Sequence changes in a minibinder against dephospho-CoA kinase

The target was dephospho-CoA kinase from Heliobacteriaceae, the enzyme that completes coenzyme A synthesis. The sequence used, which may be one domain of the protein, was: MTGMKIALTGKMRAGKDTAADYLVNYLGFKRFALGDGIRDLCSQLFPGADANGKPRTLYQNVGEAMRKIESDVWINHLLRRIDEETRHDDNIVVTDIRQWDEYFSMMDNGFLIGRVNASEITRIRRMKALGDQVNVNRIRHKTEKVVDKLFVDFEIENEGSVKEMYRQMDQVLINLTKKVA

The site comprised a helical face and its neighbouring loops and strands. The starting design was a helical minibinder of 68 residues: SDLYDRFIELLEEYKKYPILRDPLEDFIKSLKELAKKGKLNDKLIRKLRKKVEKYVKKKKKEEEDEDD

Structure prediction before any mutation:
């Protein structure tokens, strides 16, 4: 029996990590992210760069620099990690797809695509509550707009409680199991 | 391939519908780039076609419901 493969997309603070936490902690999914490779490389080459919080500019610059050398580098790194660290029957979640090439690669590798949604107002409220800087240009950035354009297999509405999100996730997994079976 | 050409033709026809134009234009551009890289095969095209057909059906239904 082949394991379930899910790739999650969603705008900033929509709740992708909360949905992934549920899959990992309660349902035994193994978690991966495209950012894992960037973070790992930066920790080796620039030790201490994260001492004062997440070095977002460094991650962006390193990520872009390597993509100029090989456009698929982070996708390929992710796929190699999955191949090395999982078995065929493992359940897998990838948490941070946001671009067409990432979407195509996930589909080509048998992943079902889910979008976690929350209104802009709710996402801004969460950003403020978590101490994020609220920046309209960042919230409405080009890559955030691609999220809405992806053709997904399921959607999760995260406007309310974590418990309600988990209930929706249970229903989605039941529905996906019926279609696979 | 013939499947790819037919898929592009289908998408261009859907793009004539105003509500679909902008989303499909971005998708078609990205799809053509994938094809140029040699990473688009018939199996992936069939998967994408199924998802696009579902999306188109949903968007047409949403527009009809708003007109009512």
């Amino acid at each position: 029996m082949t394991g379930m493969k899910i790739a999650l997309t969603g705008k900033m603070r929509a709740g992708k990590d909360t949905a992934a936490d549920y899959l990992v902690n309660y349902l035994g999914f193994k978690r991966f992210a495209l950012g894992d490779g960037i973070r790992d490389l930066c920790s080796q080459l620039f030790p201490g760069a994260d001492a004062n919080g997440k070095p977002r500019t460094l991650y962006q610059n390193v990520g872009e620099a390597m993509r100029k050398i090989e456009s698929d580098v982070w996708i390929n790194h992710l796929l190699r990690r999955i191949d090395e660290e999982t078995r065929h029957d493992d359940n897998i979640v990838v948490t941070d797809i946001r671009q067409w090439d990432e979407y195509f690669s996930m589909m080509d590798n048998g992943f079902l695509i889910g979008r976690v949604n929350a209104s802009e107002i709710t996402r801004i409220r969460r950003m403020k509550a978590l101490g994020d800087q609220v920046n309209v240009n960042r919230i409405r950035h080009k890559t955030e707009k691609v999220v809405d354009k992806l053709f997904v297999d399921f959607e999760i509405e995260n406007e309310g409680s974590v418990k309600e999100m988990y209930r929706q996730m249970d229903q989605v997994l039941i529905n996906l199991t019926k279609k696979v079976a | 391939s013939d499947l790819y050409d037919r898929f592009i033709e289908l998408l261009e026809e859907y793009k004539k519908y105003p509500i679909l134009r902008d989303p499909l234009e971005d998708f078609i551009k990205s799809l053509k780039e994938l094809a140029k890289k040699g990473k688009l095969n018939d199996k992936l095209i069939r998967k994408l076609r199924k998802k696009v057909e579902k999306y188109v059906k949903k968007k047409k239904k949403e527009e009809e419901d708003e007109d009512d």

The site presented nonpolar target residues (W100, Y103, F104, M107 and F151) alongside charged ones (D72, D101, D108, K149, D153 and E155). The binder met them with helix 2, helix 3 and the connecting loop. All structures and outcomes here were computed, and none was measured in an assay. Each trial made changes to the best binder so far, the incumbent, and was compared with it.

Trial 1 made the changes F27V/K47G, following which the target was predicted to be bound less well than by the incumbent. Binder F27, on helix 2, had lain against target W100, F104 and F151, and the smaller valine no longer reached F104. On helix 3, glycine gave up the hydrogen bond from K47 to the backbone of target M107. Binder L48 and K51 gained some packing, while D26 exchanged its hydrogen bond to target W100 for simple contact. Both changes removed side-chain bulk from the interface, so either could have caused the decline.

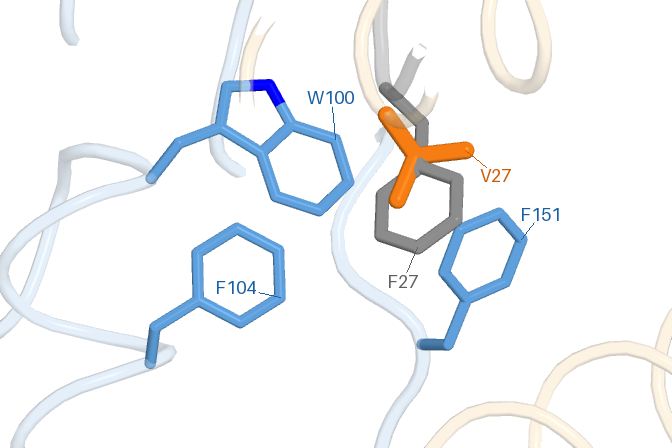
F27V is shown with target W100, F104 and F151, with the old side chain in gray, the new one in orange and the target residues in blue. Throughout, dashed lines are the polar contacts of just the one model drawn; some don't hold up in repeat predictions, and the text doesn't count them.

Trial 2 introduced D26Y/K51Y, and this binder was modelled as binding far more loosely. In the incumbent, D26 on helix 2 formed a salt bridge with target K149 and a hydrogen bond to W100, while K51 on helix 3 lay along target M107 and paired with D153. The variant could not be placed reliably on the target, so its contacts were unknown. Replacing complementary charges with bulky neutral rings was a plausible cause.

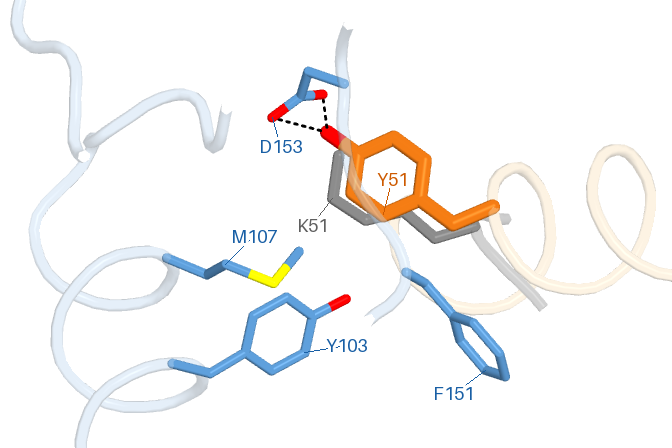
K51Y is shown with target Y103, M107, F151 and D153.

With D26V/K54Y in trial 3, affinity was expected to fall sharply. Binder V26 still touched target W100 and K149 but could form neither the hydrogen bond nor the salt bridge, although S30 picked up a hydrogen bond to W100. On helix 3, K54Y removed a positive charge close to target K179, and the tyrosine found no lasting contact. Since relieving that repulsion should have done little harm, the lost charge at position 26 seemed the likelier cause.

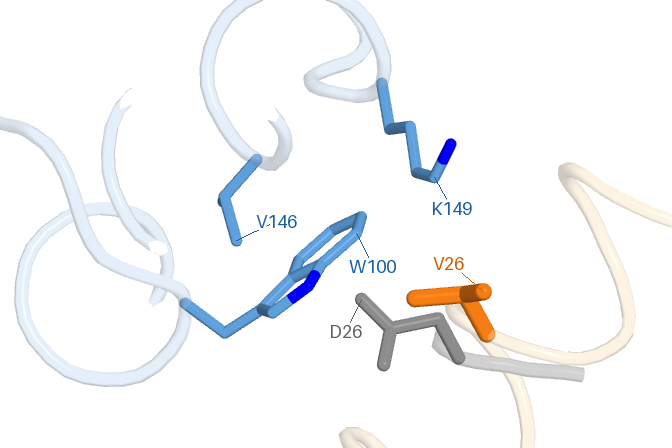
D26V is shown with target W100, V146 and K149.

Following S30Q/L34Y in trial 4, the target was predicted to be bound better than by the incumbent. Both positions lay on helix 2. Binder Q30 rested against target W100 and F104, as the serine had, while Y34 kept the leucine's contact with F104 and extended to D101. Elsewhere, binder L48 reached target Y103 and K51 reached F151, although D26 lost its hydrogen bond to W100. The larger side chains may have covered the aromatic patch more fully while offering polar tips to its edge. The pair was carried forward in the new incumbent.

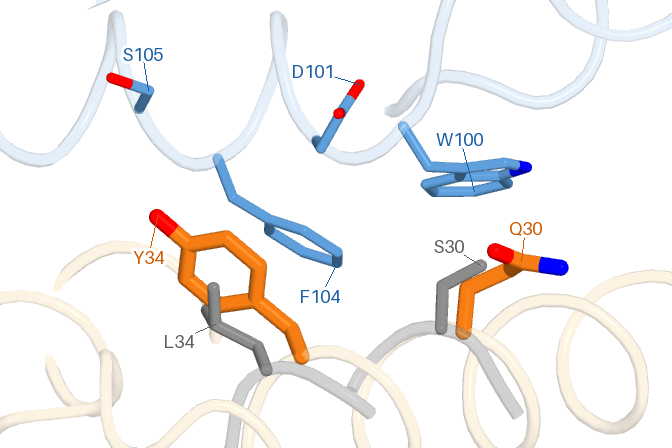
S30Q/L34Y is shown with target W100, D101, F104 and S105.

Trial 5 tested Y34M/L44I, which gave looser modelled binding. Binder M34 retained target F104 but not D101, and I44, on helix 3, retained target D108 but not M107. Binder F27 also drew away from target F104, and the incumbent's hydrogen bond from loop residue N41 to target D108 disappeared. Both new residues were hydrophobic, which suggested that shape and reach mattered as well as nonpolar character.

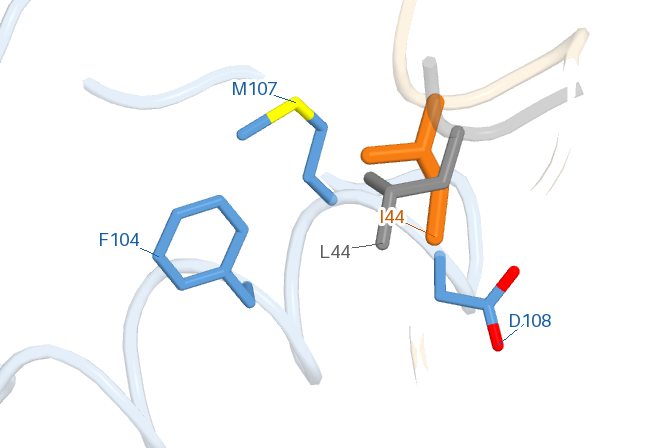
L44I is shown with target F104, M107 and D108.

In the case of L31Y/L44Y, trial 6, the expected affinity decreased greatly. On helix 2, binder L31 had only grazed target F104, whereas Y31 settled against it. Y44 kept the leucine's contacts with target M107 and D108, and binder Y34 gained contact with S105 and a hydrogen bond to D108. However, the hydrogen bonds from binder N41 to D108 and from K47 to the M107 backbone were lost. The added rings may have crowded the region and displaced more useful interactions.

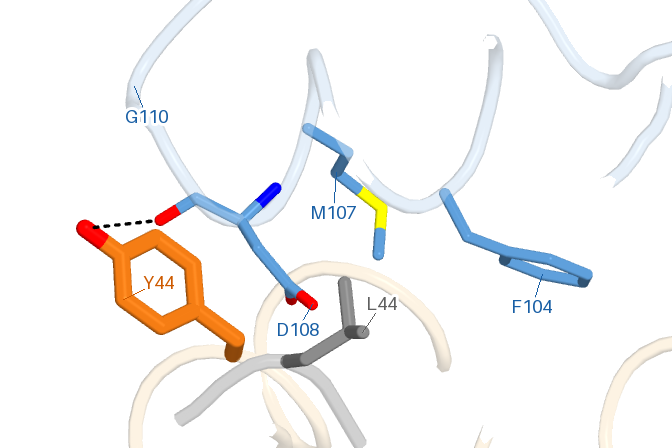
L44Y is shown with target F104, M107, D108 and G110.

After L44M/L48Y in trial 7, the target was predicted to be bound far less well. Binder L48, on helix 3, had sat among target Y103, F104 and M107. The tyrosine lost Y103 and formed a hydrogen bond to D108, as did binder Y34, while M44 lost M107. The hydrogen bonds made by binder N41 and K47 disappeared again, and K51 left target F151. As in trial 6, new tyrosine bonds to D108 apparently did not compensate for a disturbed fit around M107.

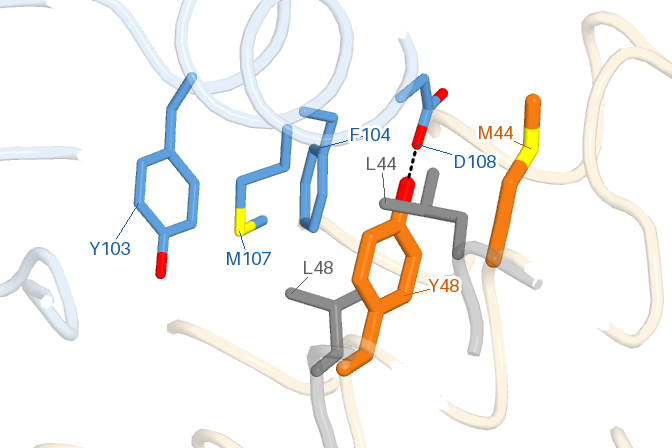
L44M/L48Y is shown with target Y103, F104, M107 and D108.

Trial 8 placed K39M/N41W in the binder's loop, and computed binding became much looser. K39 had formed a salt bridge with target D72, and N41 a hydrogen bond to target D108. The replacements made only glancing contact with those residues. Largely nonpolar side chains are poor partners for carboxylates, so the loop appeared to contribute through at least one of these polar links.

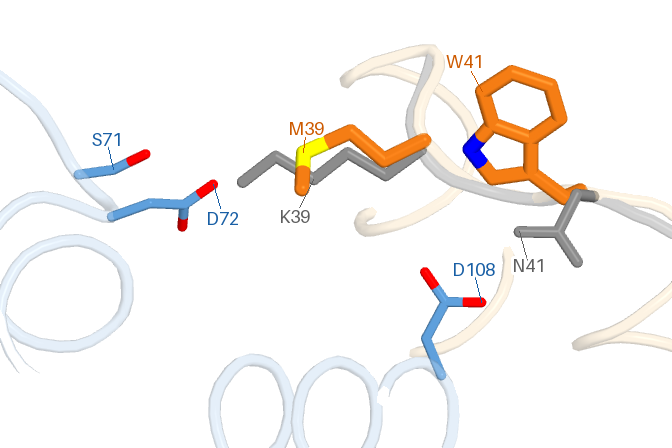
K39M/N41W is shown with target S71, D72 and D108.

With Y34F/K51Y in trial 9, affinity was expected to drop steeply. Lacking the hydroxyl, binder F34 kept target F104 but lost D101. Y51 stayed against target M107 and F151 and also lay against D153, with a hydrogen bond in place of the salt bridge. Binder L24, on helix 2, lost its contact with target F151. The bulky ring may have fitted poorly at position 51, consistent with trial 2, but the missing hydroxyl at position 34 could also have contributed.

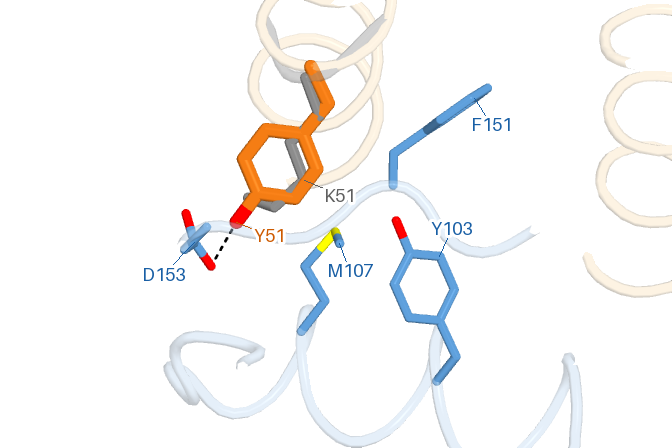
K51Y is shown with target Y103, M107, F151 and D153.

Following Y34K/K51R in trial 10, the target was predicted to be bound less well than by the incumbent. Binder K34 touched target F104 but, despite its positive charge, made no salt bridge with D101. R51 preserved the contact with target M107 and the salt bridge with D153 while losing F151. Methionine, phenylalanine and lysine at position 34 had now each lost the D101 contact in a poorer design, which pointed toward tyrosine there.

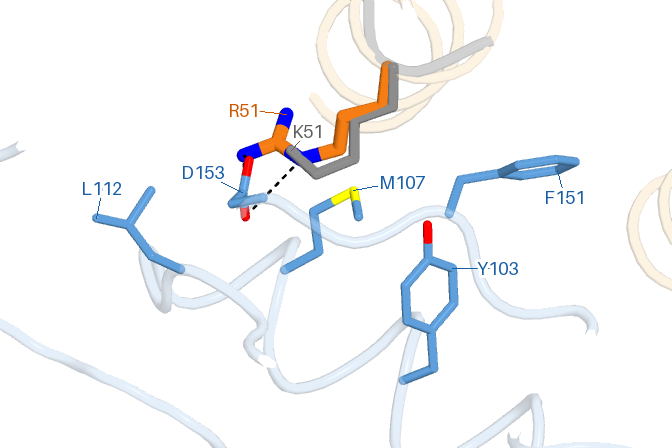
K51R is shown with target Y103, M107, L112, F151 and D153.

Trial 11 introduced D26N/L48F, and the binder was modelled as holding the target far more loosely. Asparagine is close to aspartate in size but uncharged, and it lost the salt bridge with target K149, only brushing that residue and W100. Binder F48 touched the same target residues as the leucine, Y103, F104 and M107. The lost charge was the visible explanation and agreed with trials 2 and 3, though strain from the larger ring could not be excluded.

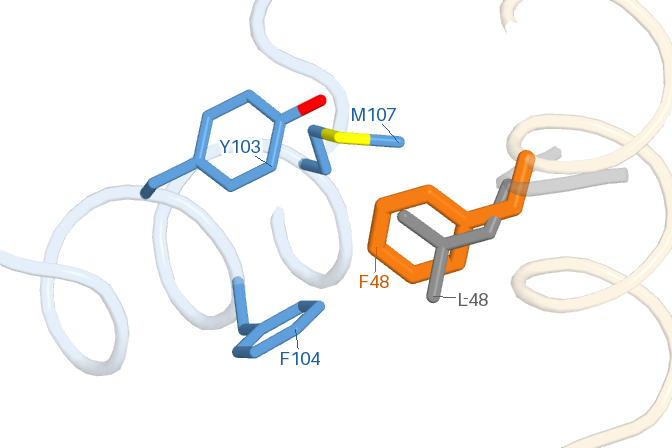
L48F is shown with target Y103, F104 and M107.

In the case of Q30M/K51R, trial 12, the expected affinity stayed about level, and the incumbent was retained. Binder M30 covered target W100 and F104 as the glutamine had, which suggested that the amide was dispensable. R51 again kept target M107 and D153 and lost F151. Unless the changes offset each other, arginine was tolerated, making Y34K the more probable source of the decline in trial 10.

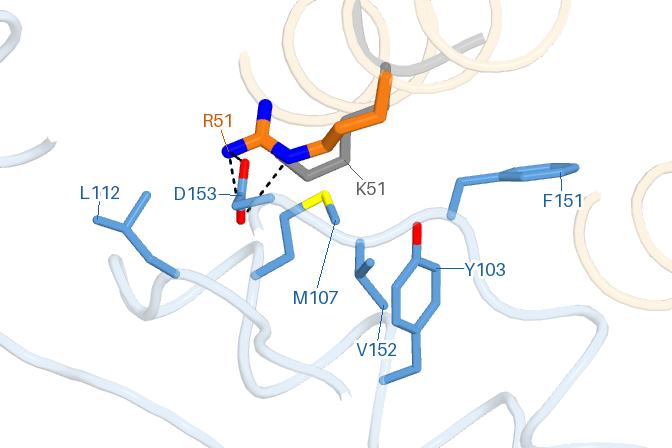
K51R is shown with target Y103, M107, L112, F151, V152 and D153.

After K47R/K51V in trial 13, the target was predicted to be bound better than by the incumbent. In place of the lysine's hydrogen bond to the target M107 backbone, binder R47 lay against M107, bonded to the backbone of F111 and formed a salt bridge with D153. Position 51 gave up its own salt bridge, and the valine nestled against target M107, F151, V152 and D153. Binder K54 also no longer sat close to target K179. The changes seemed complementary, with arginine taking over the charge pairing and a compact side chain filling the space one helical turn away, but neither was tested alone. Both were carried forward.

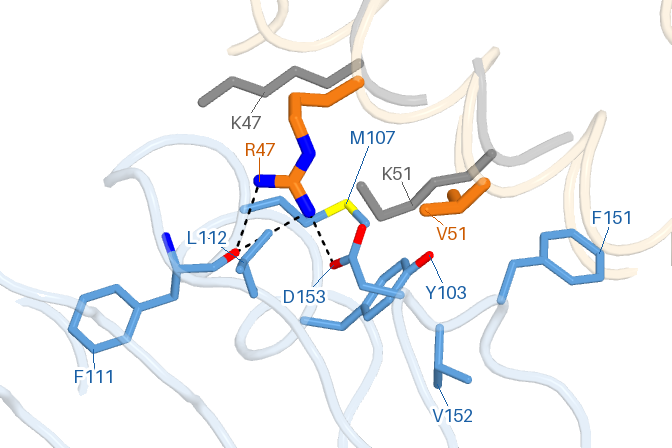
K47R/K51V is shown with target M107, F111, F151, V152 and D153.

Trial 14 tested K54R/K59E on helix 3, and modelled binding was about as tight as the incumbent's. Binder K54 had formed a hydrogen bond to the backbone of target D153, and R54 bonded to the backbones of both V152 and D153. Position 59 made no stable contact before or after. Binder Y55 gained a hydrogen bond to the V152 backbone, but V51 lost contact with D153 and K58 lost its salt bridge with target E155. The gains and losses may have cancelled, and the changes were not kept.

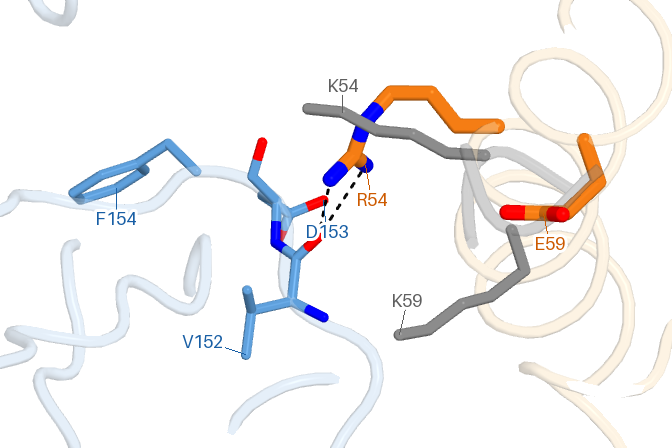
K54R/K59E is shown with target V152, D153 and F154.

With K43R/K54R in trial 15, affinity was expected to remain about the same. On helix 3, binder K43 had lacked a consistent partner, whereas R43 formed a hydrogen bond to the backbone of target D108. R54 exchanged the lysine's backbone hydrogen bond for a salt bridge with target D153, but came close to the like charge of K179. These probably exposed interactions seemed to add little on balance, and the incumbent stood.

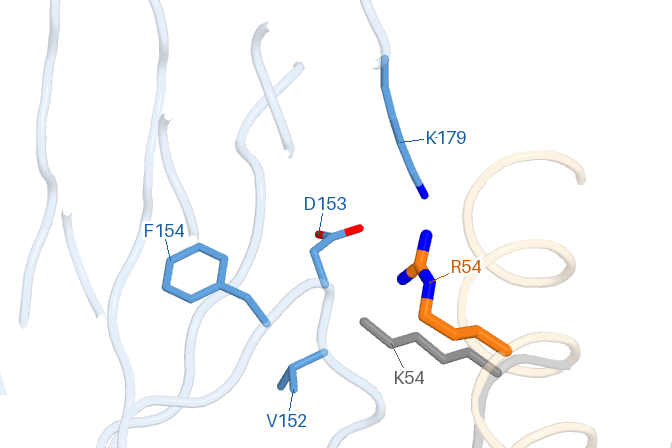
K54R is shown with target V152, D153, F154 and K179.

The best design overall came from trial 13 and carried S30Q/L34Y/K47R/K51V. It was predicted to bind far better than the starting design, and its interface was modelled with confidence. Its sequence was: SDLYDRFIELLEEYKKYPILRDPLEDFIKQLKEYAKKGKLNDKLIRRLRKVVEKYVKKKKKEEEDEDD

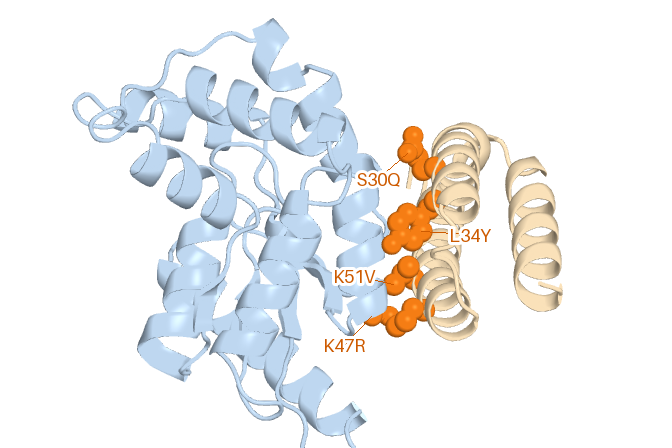
The whole final complex is shown with the target in pale blue, the binder in pale orange and the side chains that differ from the start as orange spheres.

Because changes were always paired, preferences at single positions remained inferences. The predictions favored a closely fitted, largely nonpolar core over target W100, Y103, F104, M107 and F151. On binder helix 2, this meant phenylalanine at 27, glutamine or methionine at 30, and tyrosine at 34 spanning target F104 and D101. On helix 3, it meant leucines at 44 and 48 and a compact valine at 51 together with arginine at 47. Binder L24, V52 and Y55 added packing around target F151.

Around that core, the predictions favored complementary polar groups: an acid at binder position 26 for target K149, a hydrogen-bond donor at 41 for D108, and basic residues at 39 for D72 and at 47 for D153. Binder K37 and K58 also paired with target D101 and E155, while the changes tried at 43, 54 and 59 made little difference. The predictions argued against neutralizing position 26, making the loop contacts nonpolar, shrinking 27 and 47 together, replacing Y34 or L44, and adding aromatic bulk at 31, 44, 48 or 51.